The target is a TetR-like C-terminal domain-containing protein from Paenibacillus, and the sequence used here may cover just one domain of it. The site is a largely helical surface where hydrophobic side chains lie among polar and charged ones.

Target sequence: MRATYANRRVRPFDSAFYSIQTPDASPLLSHLGYSPASTFVRMYEHIGNNRETYQVMLKGVPGFGWRVLEVIKMSCYEGISALQPDTEQYRVSKDFFITYAAGAHLAIIVSWLENDLPYTPAYMAEQLTNVMGLGLYKAAGVQLVQQEQETN

The starting design, a minibinder of 65 residues: MRRKRSEELKKLLSIVREAKDSGGDPEDIKKVSKEILKYVKKGDLSDDELDILAEILILLFSIFI

Computed backbone of the complex, before any changes:
């Protein structure tokens, strides 16, 4: 048994071999002494209080959605830069992370408006906090089991 | 009439710009939100008016995120 003798237990990741767990959604962000939920509540309250205006502008003004995206990207940039100032700690490209996060925020805002605000701003903020804190698969309840793999 | 609306919208834009730059009075922000809704509901806005409304709303959004 060569190079991976002590490490017989992990395979290359067409799949992280994680199984679904029932995650405790709350504690991850509380460790940071920081509550993204209040920031999101403020944003969703503003959008909801101006729902007709946002609905008209998003549907009727070409490029308006892209301008909203750019504002969200700047906010994401400022937020993550404050939380993680050390660029060497990023596990993915920072630019990729910002674009991914901002795109998701815009899509969720648009969906919420299109469905006539089916959830409160507080609920929306809680959902976003859970996804941000747990990651996409854990938030969906997908258990990723790190299998012991023999890279024989 | 449309020239008058464009001038009114530009005044609202300057209010939001000042609020973003200097820290806005929440009541001024609420007033701007109510006023732009009136124009949005009319639905007969020119491209120039829509451009000003878009700028106002983008600035308002940036204040809240």
């Amino acid at each position: 048994m060569r190079a991976t003798y002590a490490n017989r237990r992990v395979r290359p990741f067409d799949s992280a071999f994680y199984s679904i767990q029932t995650p405790d959604a709350s504690p991850l962000l509380s460790h940071l002494g920081y509550s993204p939920a209040s920031t999101f509540v403020r944003m969703y309250e503003h959008i909801g209080n101006n729902r007709e205006t946002y609905q008209v502008m998003l549907k009727g003004v070409p490029g308006f959605g892209w301008r909203v995206l750019e504002v969200i990207k700047m906010s994401c940039y400022e937020g993550i830069s404050a939380l993680q100032p050390d660029t060497e700690q990023y596990r993915v490209s920072k630019d990729f992370f910002i674009t991914y996060a901002a795109g998701a925020h815009l899509a969720i805002i648009v969906s919420w408006l299109e469905n006539d605000l089916p959830y409160t701003p507080a609920y929306m903020a809680e959902q976003l906090t859970n996804v941000m804190g747990l990651g996409l698969y854990k938030a969906a309840g997908v258990q990723l089991v790190q299998q012991e793999q023999e890279t024989n | 009439m449309r020239r008058k609306r464009s001038e009114e919208l530009k005044k609202l834009l300057s209010i939001v710009r000042e609020a973003k730059d200097s820290g806005g009075d929440p009541e001024d922000i609420k007033k701007v939100s109510k006023e732009i809704l009136k124009y949005v509901k009319k639905g007969d806005l020119s491209d120039d008016e829509l451009d000003i409304l878009a700028e106002i709303l983008i600035l308002l959004f940036s204040i809240f995120i």

The binder meets the site with two helices. Its second helix sets S33, L37, V40 and K41 against the target's stretch from N50 to V56. Its third helix presents a mostly hydrophobic face, including A54, L57, I58, F61 and F64, and I65 ends the chain just beyond it. The target also has an F64 of its own.

Each variant is made from the running best, initially the starting design, and compared with it. All structures and changes in binding described here are computed predictions, and none has been confirmed by measurement.

Mutant I36K has greatly diminished predicted binding. In the binder's second helix, I36 only grazes target T53. The lysine rests against T53 and hydrogen-bonds to target N50, while binder S33 loses its bond to N50 and binder L37 leaves target E52. The cost of confining a charged side chain here may outweigh its new contacts.

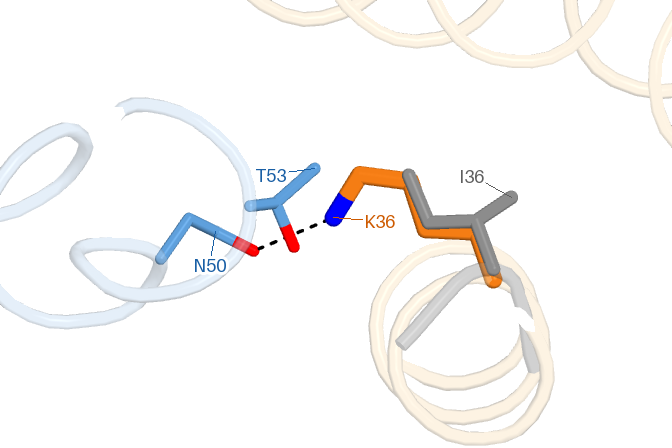
I36K beside target N50 and T53, with the old side chain in gray, the new one in orange and target residues in blue. These views use one predicted model apiece and draw its polar contacts as dashes; the text counts only contacts that most of the models share.

With L37I in place, the target is predicted to be engaged worse than by the running best. Leucine in this second-helix position lies against target E52, whereas isoleucine only brushes E52 and T53. The two are isomers, so shape is the likely cause: branching next to the backbone seems to hold less of the side chain against the target.

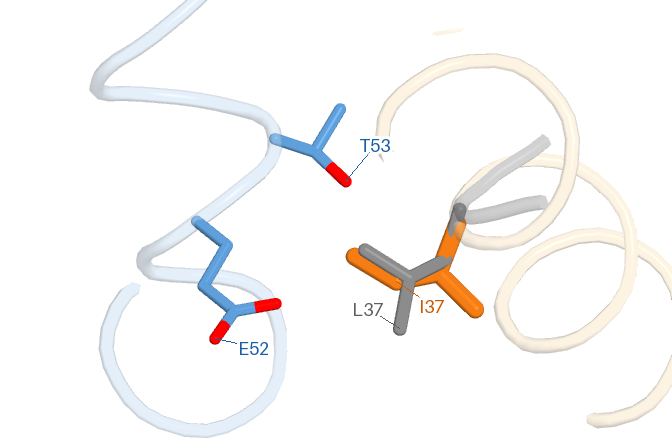
L37I with target E52 and T53.

The S33N+L37I variant is computed to be a much weaker binder than the running best. Asparagine keeps the hydrogen bond that serine makes to target N50, and isoleucine again makes only glancing contacts, now with target N49, N50 and T53. Binder F64 also loses its hold on target R42. The drop exceeds that of L37I alone, suggesting that the larger residue at 33 adds a penalty in this pairing.

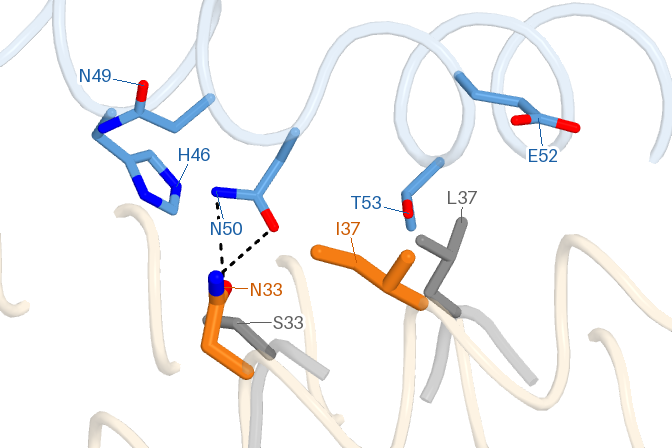
S33N+L37I with target H46, N49, N50, E52 and T53.

The E55L variant, modelled in complex with the target, is seemingly no different as a binder. E55, in the binder's third helix, forms a salt bridge with target R67, which leucine scarcely reaches. Elsewhere, binder S33 gains hydrogen bonds to target T53 as binder V40 loses contact with it. The salt bridge may be worth little, or these shifts may offset its loss. The edit is not kept.

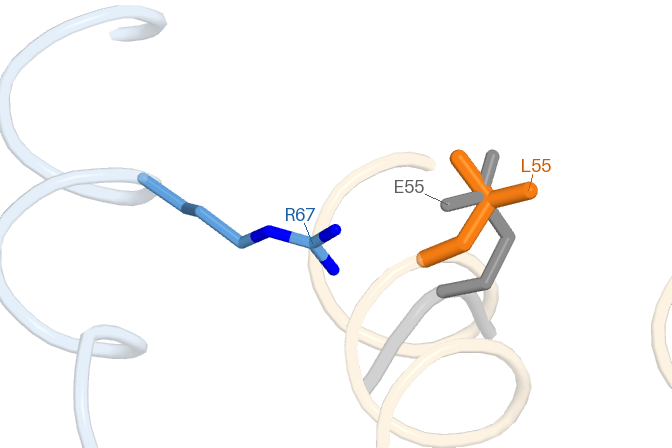
E55L with target R67.

Mutant L60Q leaves predicted binding about where it is. The third-helix leucine hardly meets target H46, while glutamine settles against it, and binder F61 loses contact with target Y54. This peripheral position appears to accept a polar side chain without profiting from it, and leucine stays.

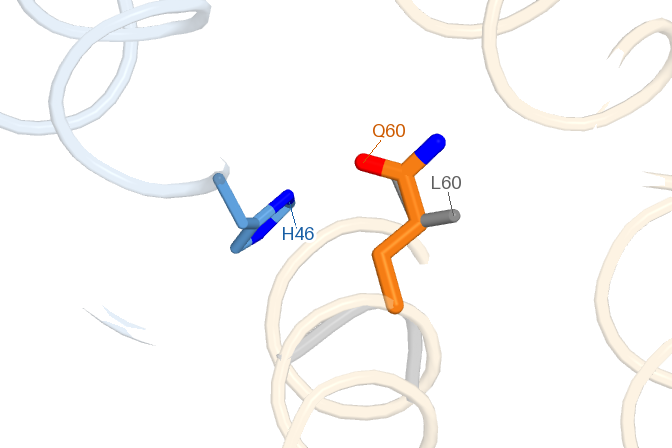
L60Q with target H46.

With F61K+F64T in place, the target is expected to be engaged far worse than by the running best. Before the edits, binder F61 sits among target M43, I47, Y54, V68, V71 and I72, and binder F64 lies on target R42 and H46. The variant cannot be placed reliably, so its contacts are unknown. A charge in that hydrophobic pocket is a plausible cause, although the two edits are not separated.

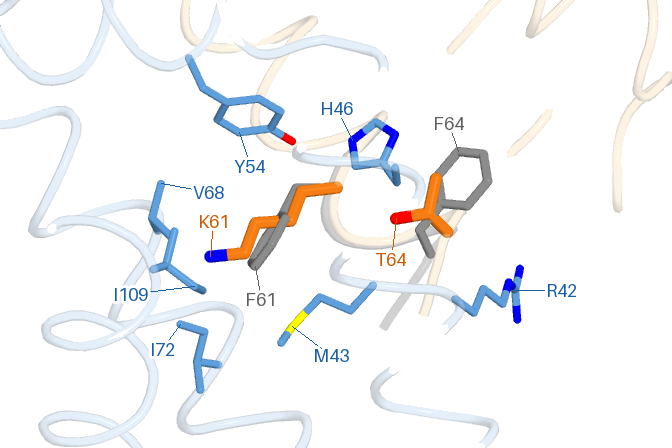
F61K+F64T laid onto the earlier design's pose, with target residues including R42, M43, H46, Y54 and V68.

The F61Y+F64N variant is predicted to be a much weaker binder than the running best. Tyrosine keeps target M43 and V71 and gains H46, with a hydrogen bond involving the backbone, but gives up I47, Y54, V68 and I72. Asparagine touches target H46 and makes a backbone hydrogen bond with R42, while binder I65 loses target I72 and S75. The new polar contacts apparently cannot repay the lost hydrophobic packing.

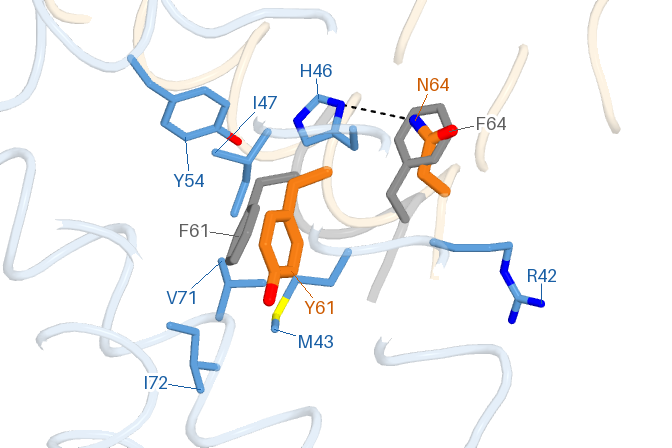
F61Y+F64N with target R42, M43, H46, I47, Y54, V71 and I72.

The I58F variant, as modelled, appears to be a far weaker binder. I58, midway along the binder's contact face on the third helix, fits against target F64, R67 and V68. With phenylalanine there, no dependable arrangement of the complex emerges. The ring is probably too bulky for the space that isoleucine fills.

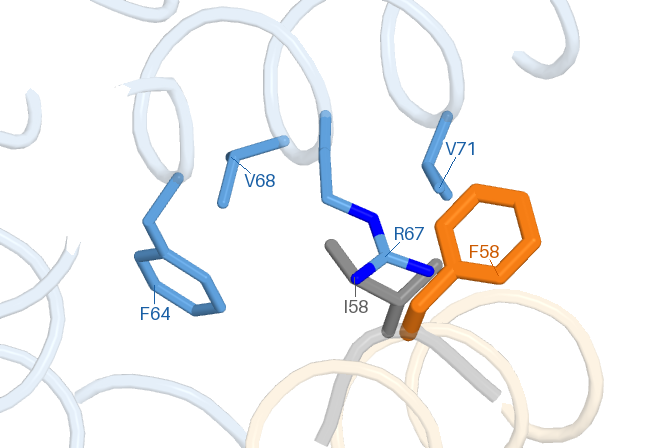
I58F with target F64, R67, V68 and V71.

Mutant F64Y+I65M shows enhanced predicted binding. At the binder's C-terminus, tyrosine keeps the contacts with target R42 and H46, and methionine those with target M43, V71, I72 and S75. The gains lie elsewhere: binder A54 reaches target V61, and binder F61 reaches target I109. The helix may seat more snugly, though neither edit can be credited alone. Both are carried forward in the new running best.

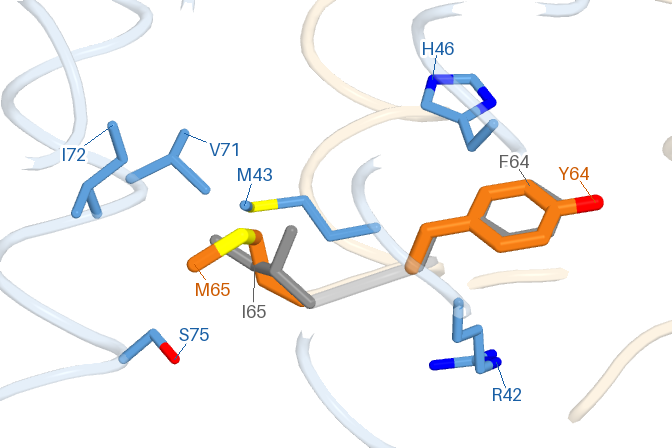
F64Y+I65M with target R42, M43, H46, V71, I72 and S75.

With I58L+F61W in place, computed engagement of the target is far worse than for the running best. Both residues keep their old partners, with leucine adding target V71 and tryptophan adding target H46. However, binder A54 loses target V61, binder L57 loses target M57, and the salt bridge from binder E55 breaks. The reshaped core may prop the helix away from the site, so touching more residues need not mean fitting better.

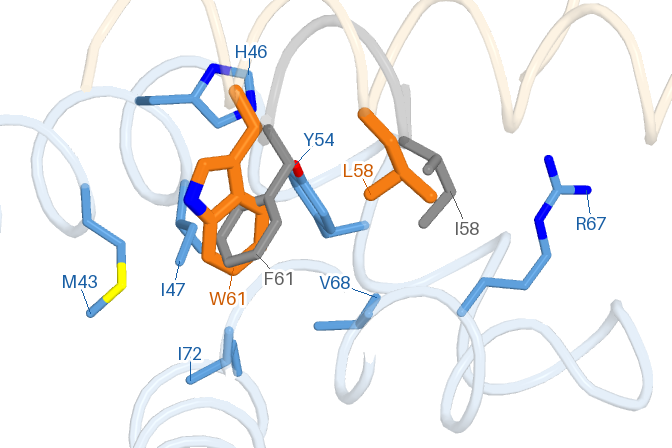
I58L+F61W with target M43, H46, I47, Y54, R67, V68 and I72.

The L57I+F61R variant is expected to be a much weaker binder than the running best. Binder L57 normally lies across target T53, Y54, M57 and F64, one helical turn from F61 in its pocket. No trustworthy pose is found for the variant. Arginine, like lysine before it, would bring a charge into nonpolar surroundings, though the altered branching at 57 may also contribute.

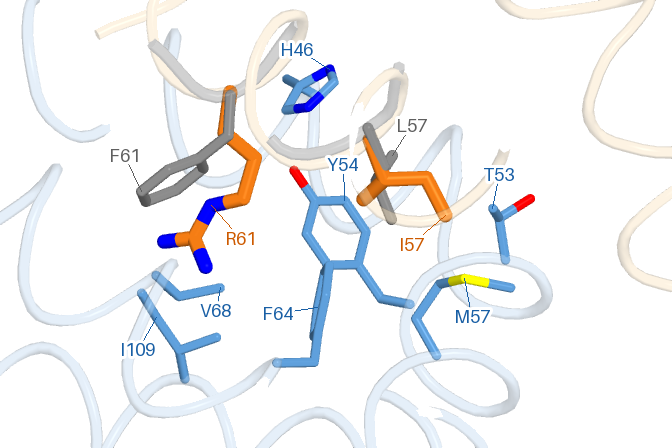
L57I+F61R laid onto the earlier design's pose, with target residues including H46, T53, Y54, M57 and F64.

The Y64E variant, modelled against the target, is seemingly a stronger binder. Where tyrosine simply leans on target R42 and H46, glutamate hydrogen-bonds to H46 and makes a backbone hydrogen bond with R42, as binder M65 now does too. Packing shifts along the helix, with binder L57 trading target M57 for N50 and binder F61 trading target Y54 for H46. This polar edge of the site seems to prefer a smaller polar residue to an aromatic ring. E64 joins M65 in the running best.

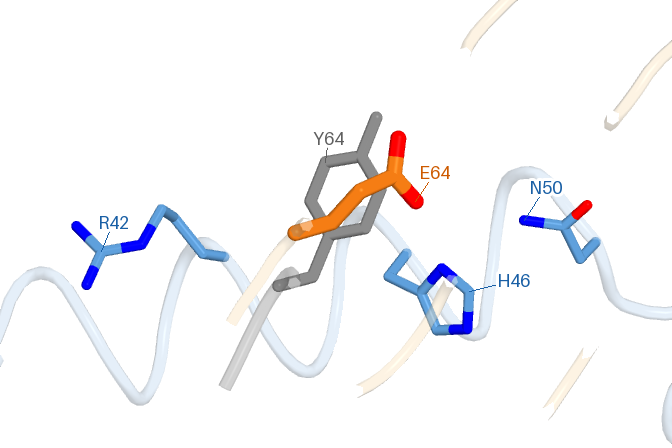
Y64E with target R42, H46 and N50.

Mutant A54I+M65L has diminished predicted binding. In the third helix, alanine touches target M57, V61 and F64, and isoleucine keeps only the latter two. At the terminus, leucine retains target M43 and S75 but loses T39, I72 and the backbone bond with R42. Binder L57 also slips from target N50 and Y54. Either edit could be responsible on this evidence.

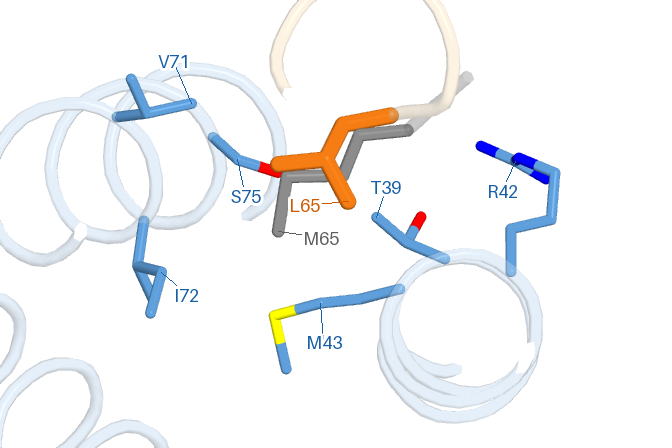
The M65L edit of A54I+M65L, with target T39, R42, M43, V71, I72 and S75.

With M65L alone in place, the target is predicted to be engaged about as well as by the running best. Leucine preserves the contacts with target T39, M43 and S75 and the backbone bond with R42, missing only I72. This points to A54I as the likely liability in the preceding pair, perhaps because the helix passes too close to the target there for a bulky residue. Methionine is retained.

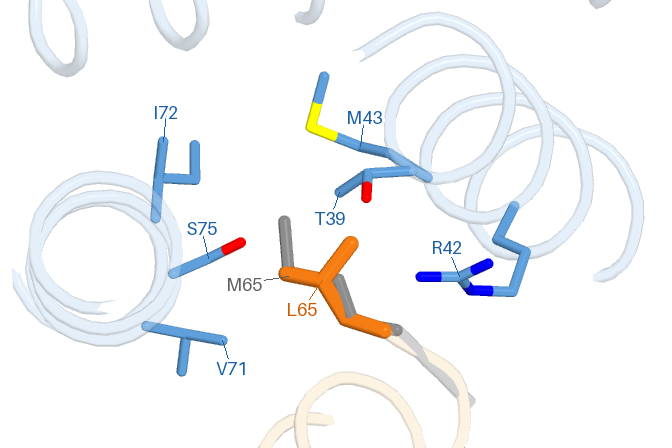
M65L with target T39, R42, M43, V71, I72 and S75.

The F61L variant is essentially no different from the running best in computed binding. Leucine keeps target H46, V68 and V71 but not M43, I47 or I72. Binder M65 gains target F40, while the hydrogen bonds to target N50 and H46 disappear. The pocket thus seems to accept a smaller nonpolar residue, with no strict need for a ring. Phenylalanine stays.

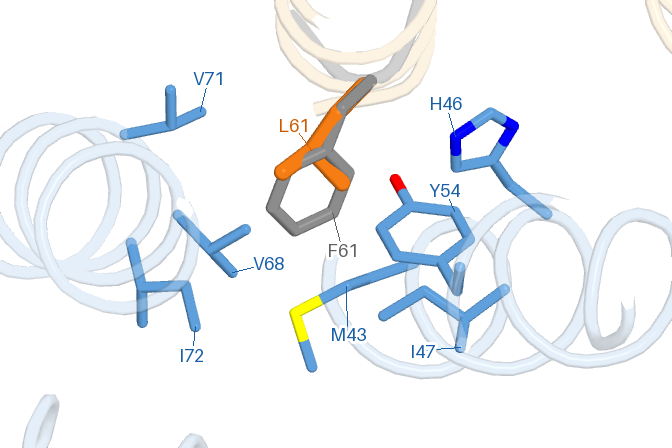
F61L with target M43, H46, I47, Y54, V68, V71 and I72.

The I58V variant, in its modelled complex, looks a far weaker binder. Valine still meets target F64 and R67 but falls short of V68. Farther along, binder E64 loses its hydrogen bond to target H46, and binder M65 its backbone bond with target R42. So large a cost for one carbon, taken with the phenylalanine result, suggests a space closely matched to isoleucine.

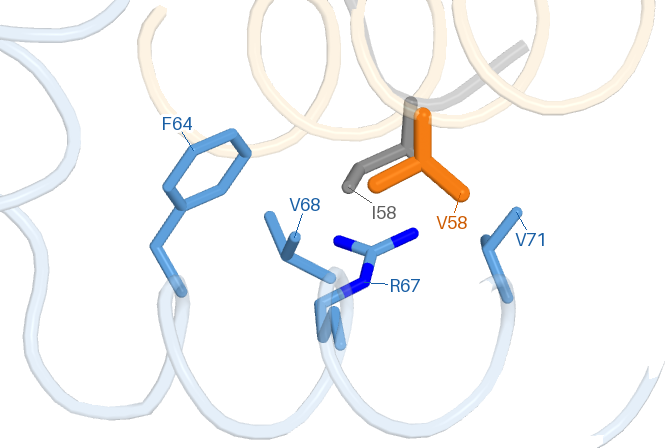
I58V with target F64, R67, V68 and V71.

Mutant S33A preserves predicted binding. Removing the hydroxyl from this second-helix residue ends its hydrogen bond to target N50 and leaves only a faint touch. That bond appears dispensable, perhaps because water serves the asparagine equally well. The edit is not carried forward.

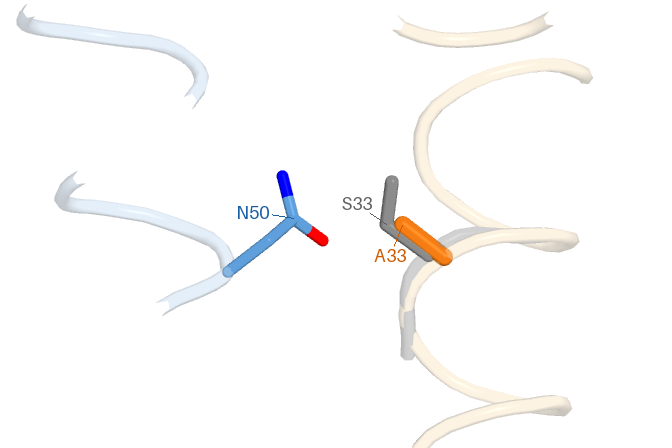
S33A with target N50.

With K30S+E64Y in place, the target is expected to be engaged worse than by the running best. Position 30, in the binder's second helix, has no lasting target contact as either residue. Tyrosine at 64 exchanges the hydrogen bonds with target R42 and H46 for simple packing, and binder L57 and F61 lose target N50 and H46, respectively. Undoing Y64E is the likely cause, although an indirect effect of K30S cannot be excluded.

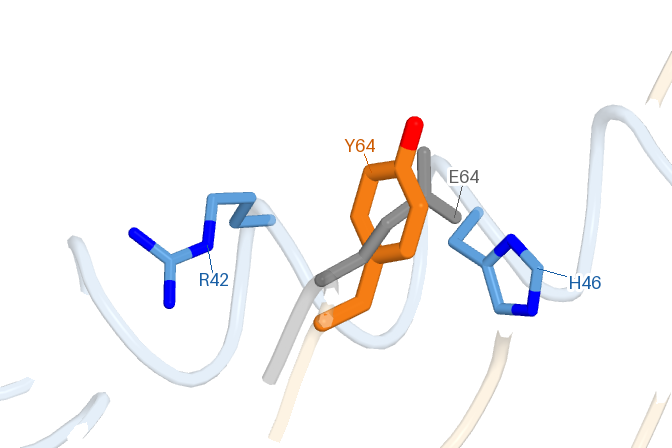
E64Y with target R42 and H46, the old binder laid onto the new pose.

The E64S variant is predicted to bind much like the running best. Serine rests against target H46 and makes neither of glutamate's hydrogen bonds. Glutamate's advantage over tyrosine may therefore owe less to its charge or bonding than to the removal of a bulky ring. E64 is kept.

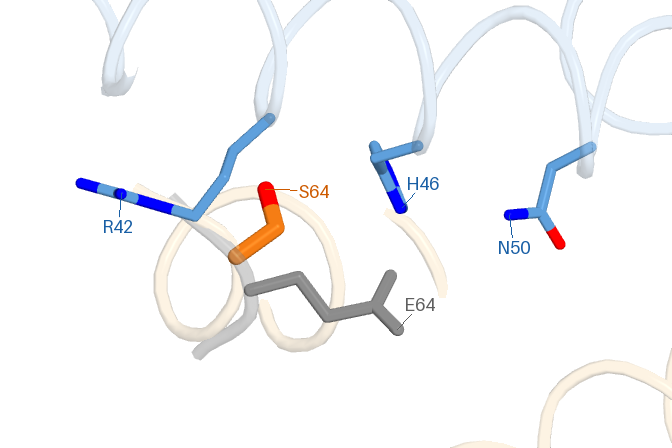
E64S with target R42, H46 and N50.

The best design overall carries F64E+I65M relative to the start, reached through F64Y+I65M and then Y64E, and it is predicted to bind better than the starting design, with a confidently modelled interface.

Final sequence: MRRKRSEELKKLLSIVREAKDSGGDPEDIKKVSKEILKYVKKGDLSDDELDILAEILILLFSIEM

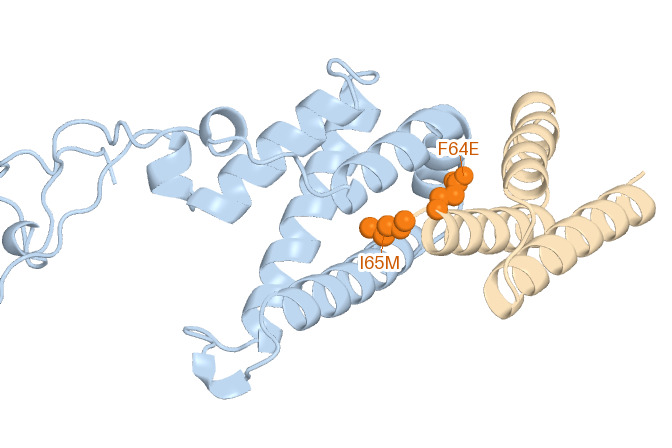
The whole final complex, with the target in pale blue, the binder in pale orange and the side chains changed by F64E+I65M as orange spheres.

For this target, the predictions favor a closely fitted hydrophobic face on the binder's third helix, built from A54, L57, I58 and F61. Position 58, against target F64, R67 and V68, appears especially exacting: isoleucine is preferred, and both valine and phenylalanine are very costly. Position 61 takes phenylalanine or leucine, whereas variants with lysine, arginine, tyrosine or tryptophan there all fare much worse, though each carries a second edit. Position 54 is probably best left small, and on the second helix, position 37 favors leucine over isoleucine against target E52.

At the binder's C-terminus, the predictions favor glutamate or serine over tyrosine at 64, beside target R42 and H46, and methionine or leucine at 65, against target M43 and S75. Binder positions 33, 55 and 60 each tolerate a substitution without gain. The changes to avoid are a lysine at 36, a charge in the hydrophobic pocket, and added bulk in the core, even when it brings new contacts.